# Designing a minibinder for an McjB domain protein

The target is a microcin J25-processing protein McjB C-terminal domain-containing protein from Actinomycetes.

Target sequence: MTTPMELSPPPAQQPIALRVQALLAVALARTLARRSPARIRAVLDKTSLGARPATHAEALRAFNAVMAVSRRCRGPRGCLPRSIATALLCRAWGCWPVWIVGIRRIGPFAGHAWIEAQGELVGEMHPDGYFLPMVQVGPKSAERGNGVGRPVEHTRRS

Starting binder: DPEDLLLAFVLIMAMFMPFDEEEFKKNGNKKKVYYKKFEKLFKKYKKKVEKNPEVLKKFKEMYKHFKKYFLSEEEEEQ

Structure prediction before any mutation:
């Protein structure tokens, strides 16, 4: 058992409205994924402004909806459009996960794009330290405002 | 922008690097050809970001994992 994406089958039947939202998110994500990296980051940074942090449940619901409607996002090379589509669908609901691009640290070397929410992987199951994040676009909270891998928190709020 | 260059490089690795040894064999590709191609790409991007210490450090870290995957210590004696 070594491929977590093969363990995340298409979810149960989704409401038609959710499927339509997911199809639109996938179409936008695939279009954005063809742009330059600078454009991808700029659009995601801007799109994440004002959104609240997604819960893991919200992000997972978005992830599953994307997986249900898109074979390309289910594929081994679908991580970029999948991660973007998941984030965009979350944004349609007023929230934003942490969108991350990095490398696989353990096993075969590969680049990867993924989603985290509440400090946990969304839709992928790997041990701690499996990925090495390189670039991330998180929700731009009023207290942290930093979407690039280095939140500086001096406040102790819960 | 050094962060954009880092993103560009990692996205290239995500989209175009063969996933594992089985994918290399299925596509008729040779691992050494990909190593040379991506090593050249590493050098190009490393040069572009060499004046940004934080991004350069990330590139060097990626390069270590890249080399470890493609080369063994025994092959490095050449």
């Amino acid at each position: 058992m070594t491929t977590p994406m093969e363990l995340s089958p298409p979810p149960a039947q989704q409401p038609i409205a959710l499927r339509v939202q997911a199809l639109l998110a996938v179409a936008l994500a695939r279009t954005l994924a063809r742009r330059s990296p600078a454009r991808i980051r700029a659009v995601l940074d801007k799109t994440s402004l004002g959104a609240r942090p997604a819960t893991h449940a919200e992000a997972l619901r978005a992830f599953n909806a994307v997986m249900a409607v898109s074979r390309r996002c289910r594929g081994p090379r679908g991580c970029l459009p999948r991660s973007i589509a998941t984030a965009l669908l979350c944004r349609a609901w007023g929230c934003w996960p942490v969108w991350i691009v990095g490398i696989r640290r353990i096993g075969p070397f590969a680049g990867h794009a993924w989603i985290e929410a509440q400090g946990e992987l969304v839709g992928e199951m790997h041990p701690d330290g499996y990925f090495l994040p390189m670039v991330q676009v998180g929700p731009k909270s009023a207290e942290r405002g930093n979407g690039v891998g280095r939140p500086v928190e001096h406040t102790r709020r819960s | 922008d050094p962060e954009d260059l880092l993103l560009a490089f990692v996205l290239i690795m995500a989209m175009f690097m063969p996933f594992d040894e089985e994918e290399f064999k299925k596509n008729g590709n040779k691992k050494k050809v990909y190593y040379k191609k991506f090593e050249k790409l590493f050098k190009k991007y490393k040069k572009k970001v060499e004046k940004n210490p934080e991004v350069l450090k990330k590139f060097k870290e990626m390069y270590k994992h890249f080399k470890k995957y493609f080369l063994s210590e025994e092959e490095e004696e050449q």

All structures here, and all judgments of whether binding rises, falls or holds, come from computation rather than measurement.

## The loop after helix 1

Problem: By your best estimate, does the binder mutation Met17Gln strengthen, weaken or preserve binding?

Solution: It weakens it, by this prediction. Met17 lies against target Phe109 and hydrogen-bonds to the backbone at target Arg77. Glutamine trades these for contact with target Ala110, and binder Glu23 loses its salt bridge to Arg77. A polar amide probably suits the aromatic ring less well.

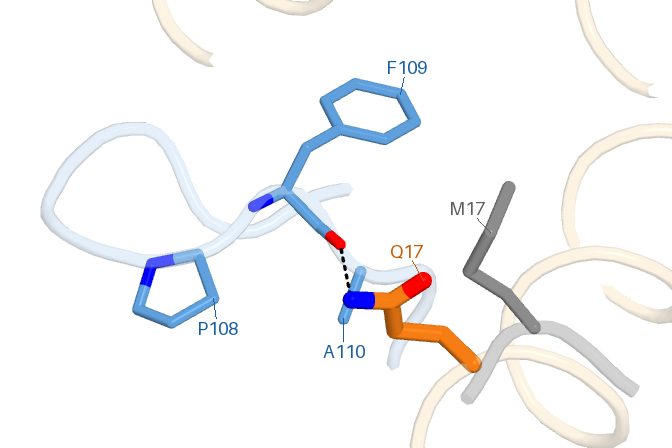
Met17Gln near target Pro108, Phe109 and Ala110, with the old side chain gray, the new one orange and target residues blue. These views use one predicted model apiece and draw its polar contacts as dashes; the discussion ignores those that don't recur across predictions.

## The helices of the binder

Problem: How would Ala8Val, Leu11Met and Phe66Trp change engagement with the target?

Solution: Predicted engagement weakens greatly, with no reliable placement of the binder. In the parent sequence (the best design so far), helix 1 sets Ala8 against target Pro37 and Leu11 against Pro37, Leu80 and Val101. Phe66, in helix 4, meets target Phe109. All stay hydrophobic, so shape may be the trouble.

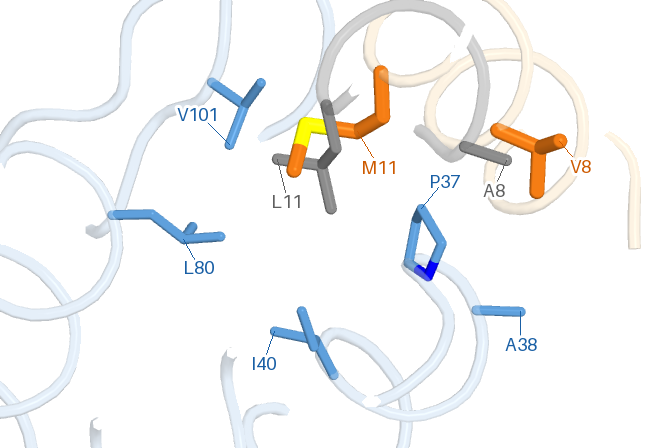
Leu11Met and Ala8Val near target Pro37, Leu80 and Val101.

Problem: If Val10Ser, Glu61Lys and His65Asn were made, would binding suffer?

Solution: Yes, severely: the model finds no convincing complex. Val10 covers target Val101, Gly102 and Met134, while helix 4 brings Glu61 to target Leu132 and His65 to Ile103, Arg105 and Phe109. Serine plausibly leaves a greasy patch uncovered, though no mutation is isolated.

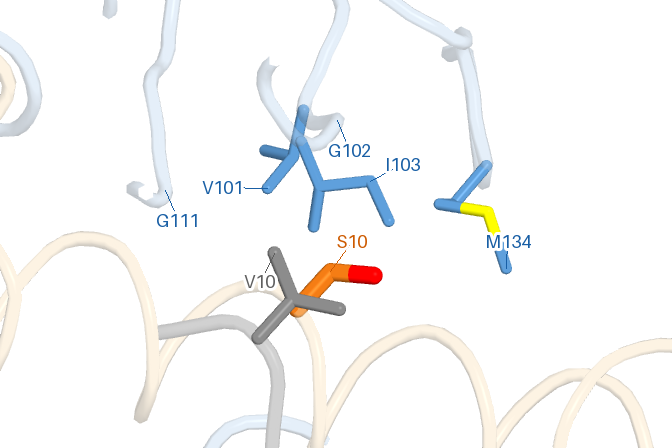
Val10Ser near target Val101, Gly102 and Met134.

Problem: Would you expect Lys46Met, in helix 3, to strengthen, weaken or preserve binding?

Solution: Predicted binding strengthens, and this variant becomes the parent sequence. Neither residue keeps a lasting contact with the target, so the contacts do not explain the gain.

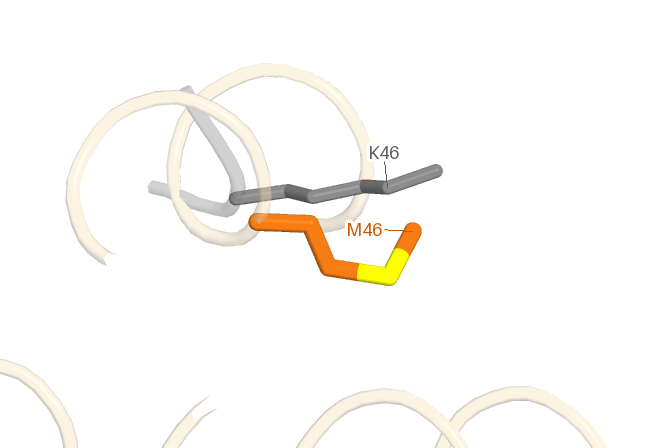
Lys46Met, with no target residue close enough to draw.

Problem: How would His65Tyr change engagement?

Solution: Modelled engagement is about the same, so His65 stays. Tyrosine keeps the contacts with target Ile103, Arg105 and Phe109 and also reaches Leu132. Either ring seems adequate here.

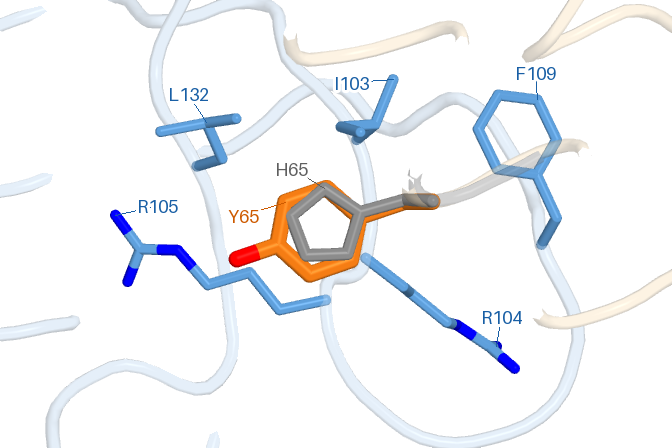
His65Tyr near target Ile103, Arg105, Phe109 and Leu132.

## Helix 1 and its neighbors

Problem: Would binding suffer with Ala8Leu, Pro18Glu and Asp20Trp?

Solution: Yes, it is predicted to. Leu8 still meets target Pro37. In the loop, Pro18 only grazes the target, whereas Glu18 forms a salt bridge with target Arg77; Trp20 loses the aspartate's faint contact with target Pro108. Meanwhile, binder Leu7 loses target Arg41, Leu11 loses Pro37, and Phe19 loses its backbone hydrogen bond with Arg104. These losses may outweigh the salt bridge.

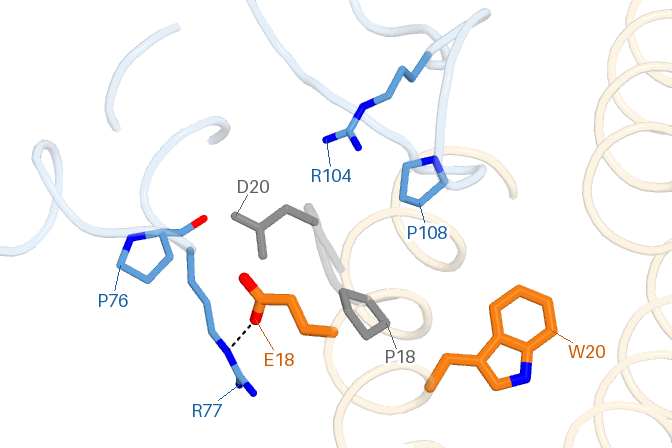
Pro18Glu and Asp20Trp near target Arg77, Arg104 and Pro108.

Problem: Do Glu3Val, Val10Ile and Met13Ile, all in helix 1, strengthen, weaken or preserve binding?

Solution: They strengthen it, by this estimate, and all join the parent sequence. Val3 keeps target Arg41 and adds Val135. Ile10 retains Val101, Gly102 and Met134. Ile13 rests against target Phe109, Ala110 and Gly111, replacing methionine's Phe109 contact and backbone hydrogen bond to Gly111. Binder Ala14 gains a backbone hydrogen bond with target Arg77. Fuller hydrophobic coverage is a likely reason, but the credit belongs to the set.

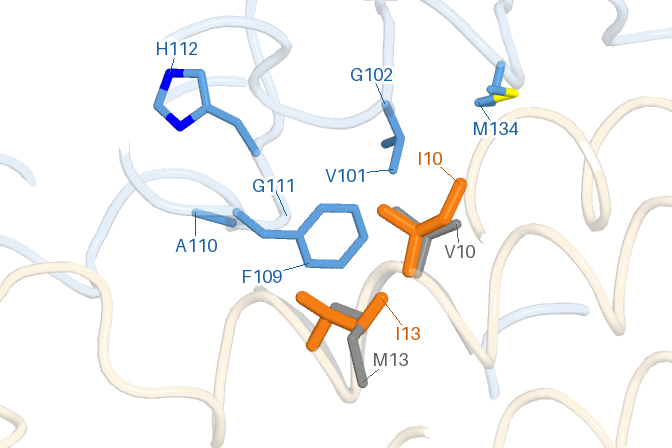
Val10Ile and Met13Ile near target Val101, Phe109, Gly111 and Met134.

Problem: How would Met15Glu, Pro18Gly and Glu21Tyr change engagement?

Solution: Computed engagement falls sharply, and the binder moves. Glu15 only brushes target Arg77, losing Met15's backbone hydrogen bond, and Gly18 merely skims it. Tyr21, in helix 2, newly reaches target Pro108, but binder Ala14 and Phe19 lose Arg77, and Phe19 also loses Pro76. Glycine may loosen the loop that supports these contacts.

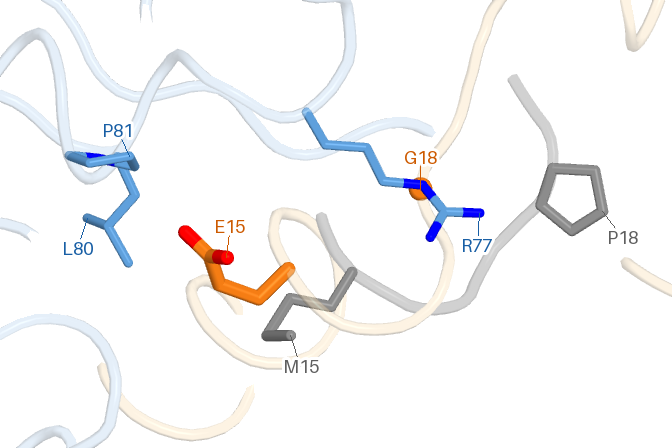
Met15Glu and Pro18Gly near target Arg77, Leu80 and Pro81.

## Across the helical face

Problem: Would binding suffer with Lys32Tyr, in helix 3?

Solution: No, it is predicted to hold about steady, and Lys32 stays. Neither side chain consistently reaches the target.

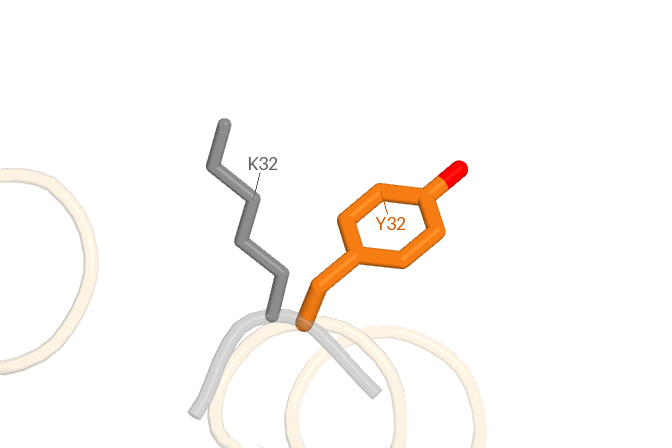
Lys32Tyr, with no target residue near enough to show.

Problem: What is your estimate for Ile13Arg, Ala14Tyr and Phe16Gln, in helix 1?

Solution: Predicted binding is far weaker, with no dependable docking. Ile13 and Ala14 sit close against target Gly111, while Phe16 only grazes target Arg77. Arginine and tyrosine may be too large to let the helix approach so closely.

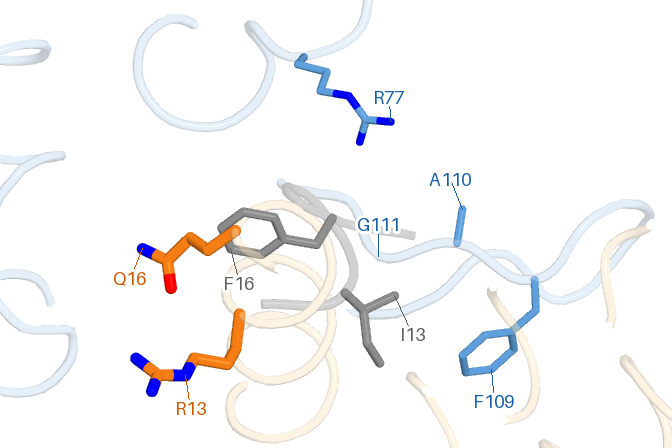
Phe16Gln and Ile13Arg, laid onto the parent's pose, near target Arg77, Phe109 and Gly111.

Problem: How would Ala8Val, Lys57Leu and Phe66His change engagement?

Solution: It weakens greatly in the model, and the binder settles differently. Val8 still meets target Pro37, His66 still meets target Phe109, and position 57 in helix 4 remains without a stable contact. Binder Phe38 and Met62 gain Phe109, but Ala14 and Met15 lose their backbone hydrogen bonds with target Arg77, and Phe19 loses Pro76. Keeping local partners evidently need not preserve the overall fit.

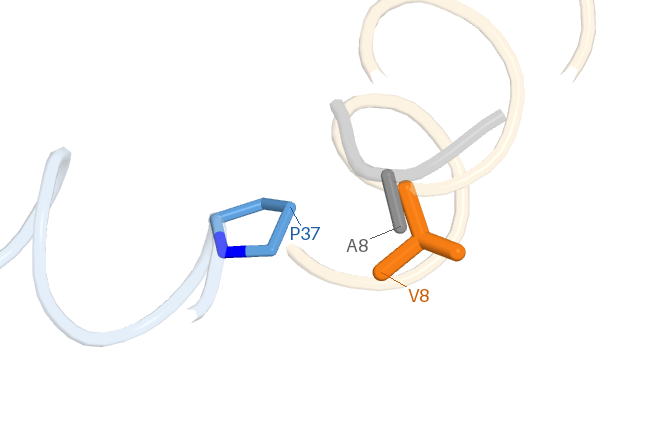
Ala8Val beside target Pro37.

Problem: Would binding suffer with Leu11Val, Phe42Met and Lys58Leu?

Solution: Yes, heavily, as no credible complex is predicted. Valine may be too short for Leu11's site among target Pro37, Leu80 and Val101. The other mutations remove a helix 3 ring from target Phe109 and alter a helix 4 contact with target Met134, so the cause is uncertain.

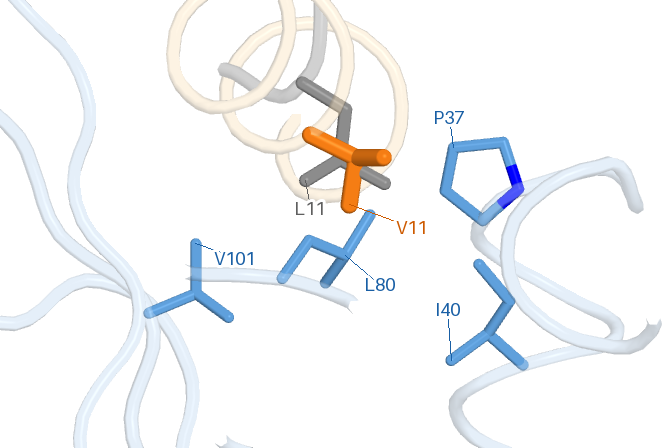
Leu11Val near target Pro37, Leu80 and Val101.

Problem: Does Lys58Gln strengthen, weaken or preserve binding?

Solution: It roughly preserves it, by this estimate, and Lys58 stays. Glutamine also lies along target Met134, suggesting that the positive charge is dispensable.

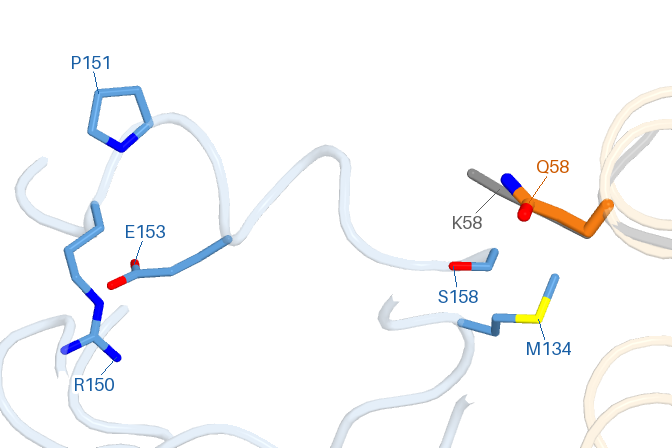
Lys58Gln near target Met134, Arg150 and Glu153.

## Along the length of helix 1

Problem: How would Asp1Asn, Ile10Arg and Phe19Leu change engagement?

Solution: Predicted engagement drops steeply, leaving no trustworthy arrangement. Asparagine lacks the charge for Asp1's salt bridge with target Arg41. Arginine brings charge to the nonpolar patch at target Val101 and Met134, and leucine removes the ring beside target Pro76 and Arg77. Any could contribute.

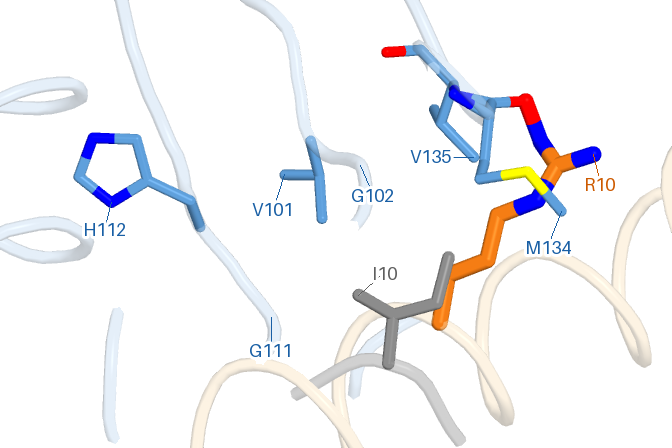
Ile10Arg near target Val101, Gly102 and Met134.

Problem: Would binding suffer with Ile10Tyr, Met15Leu and Tyr69Trp?

Solution: Yes, greatly, and the model cannot place the binder with confidence. Tyrosine may overfill Ile10's site over target Gly102. Met15's backbone bond with target Arg77 is also at stake, as is the fit of Tyr69, in helix 4, against target Gly107, Pro108 and Phe109.

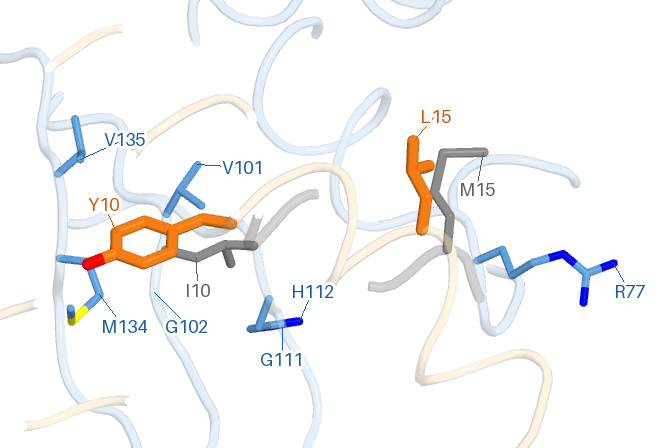
Ile10Tyr and Met15Leu near target Arg77, Val101, Gly102 and Met134.

Problem: What would you estimate for Leu7Arg, Phe16Leu and Phe19Tyr?

Solution: Binding is predicted to be much weaker, with no well-defined complex. Leu7 nestles among target Pro37, Arg41 and Val101, where arginine could be repelled by Arg41. The changes beside target Arg77 at binder positions 16 and 19 look milder but are not tested separately.

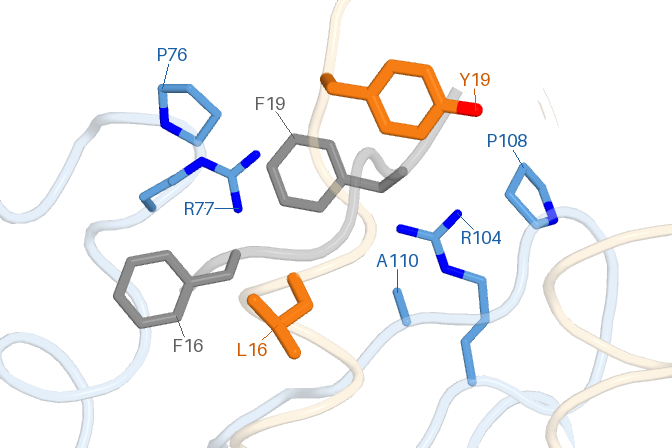
Phe19Tyr and Phe16Leu, laid onto the parent's pose, near target Pro76 and Arg77.

Problem: How would Leu11His, Lys58Pro and Tyr69Trp change engagement?

Solution: Modelled engagement is far poorer, and the binder's position is unresolved. Histidine brings polarity to the site at target Leu80 and Val101, proline may disrupt helix 4 beside target Met134, and tryptophan may crowd target Pro108.

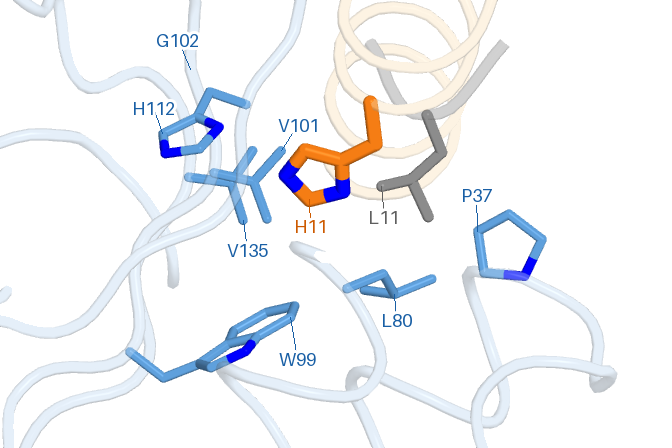
Leu11His, laid onto the parent's pose, near target Pro37, Leu80 and Val101.

## Helix 3 and the target's Phe109 loop

Problem: Would binding suffer with Phe42Ser?

Solution: Yes, by this prediction. Serine loses the contact with target Phe109. Binder Ile13 also loses Phe109 and Ala110, and Ala14 exchanges its backbone bond with target Arg77 for one with Gly111. New contacts from binder Ile12 to target Pro37 and Met15 to Cys79 do not compensate. The ring probably helps hold the Phe109 loop against helix 1.

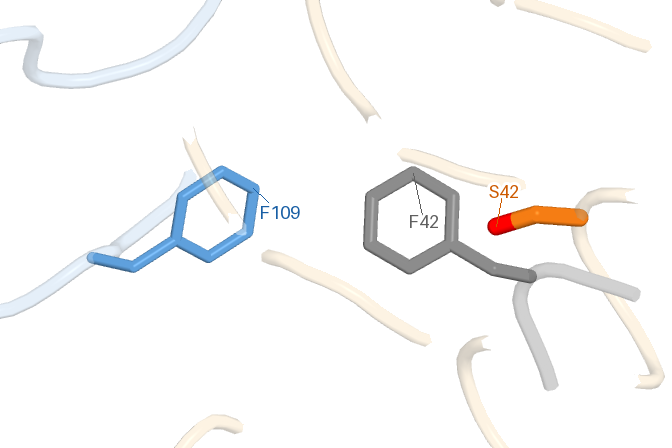
Phe42Ser beside target Phe109.

## What the target wants

The best design carries Glu3Val, Val10Ile, Met13Ile and Lys46Met. It is predicted to bind better than the start, through a confidently modelled interface.

Final binder: DPVDLLLAFILIIAMFMPFDEEEFKKNGNKKKVYYKKFEKLFKKYMKKVEKNPEVLKKFKEMYKHFKKYFLSEEEEEQ

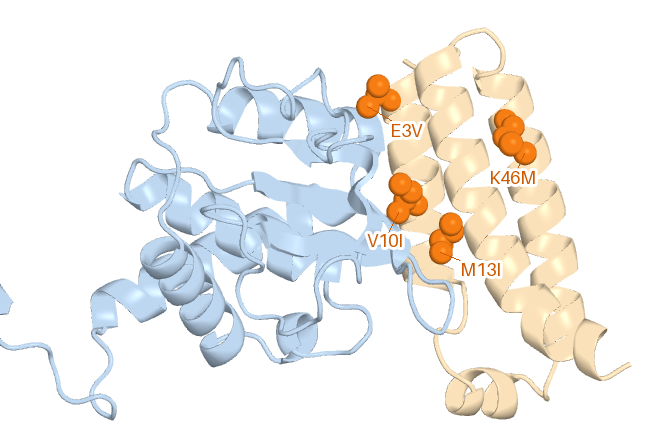
The final complex, with the target pale blue, the binder pale orange and side chains that differ from the start as orange spheres.

The predictions favor an aliphatic face on helix 1. Binder Val3, Leu6, Leu7, Ile10 and Leu11 cover the target surface formed by Pro37, Leu80, Val101, Met134 and Val135, with small alanines at positions 8 and 14. Acidic Asp1 and Asp4 pair with target Arg41.

They also favor surrounding target Phe109 with hydrophobic and aromatic side chains: binder Ile13, Met17, Phe42, His65, Phe66 and Tyr69. Target Arg77 is held by backbone hydrogen bonds with Ala14 and Met15, the ring of Phe19 and the charge of Glu23. Tyrosine is tolerated at binder position 65 and glutamine at 58.

The clearest things to avoid are small or polar replacements at binder positions 17 and 42. Charge or bulky rings on the contact face of helix 1, and any replacement of Leu11, also accompany poor predictions, though only in combination with other mutations.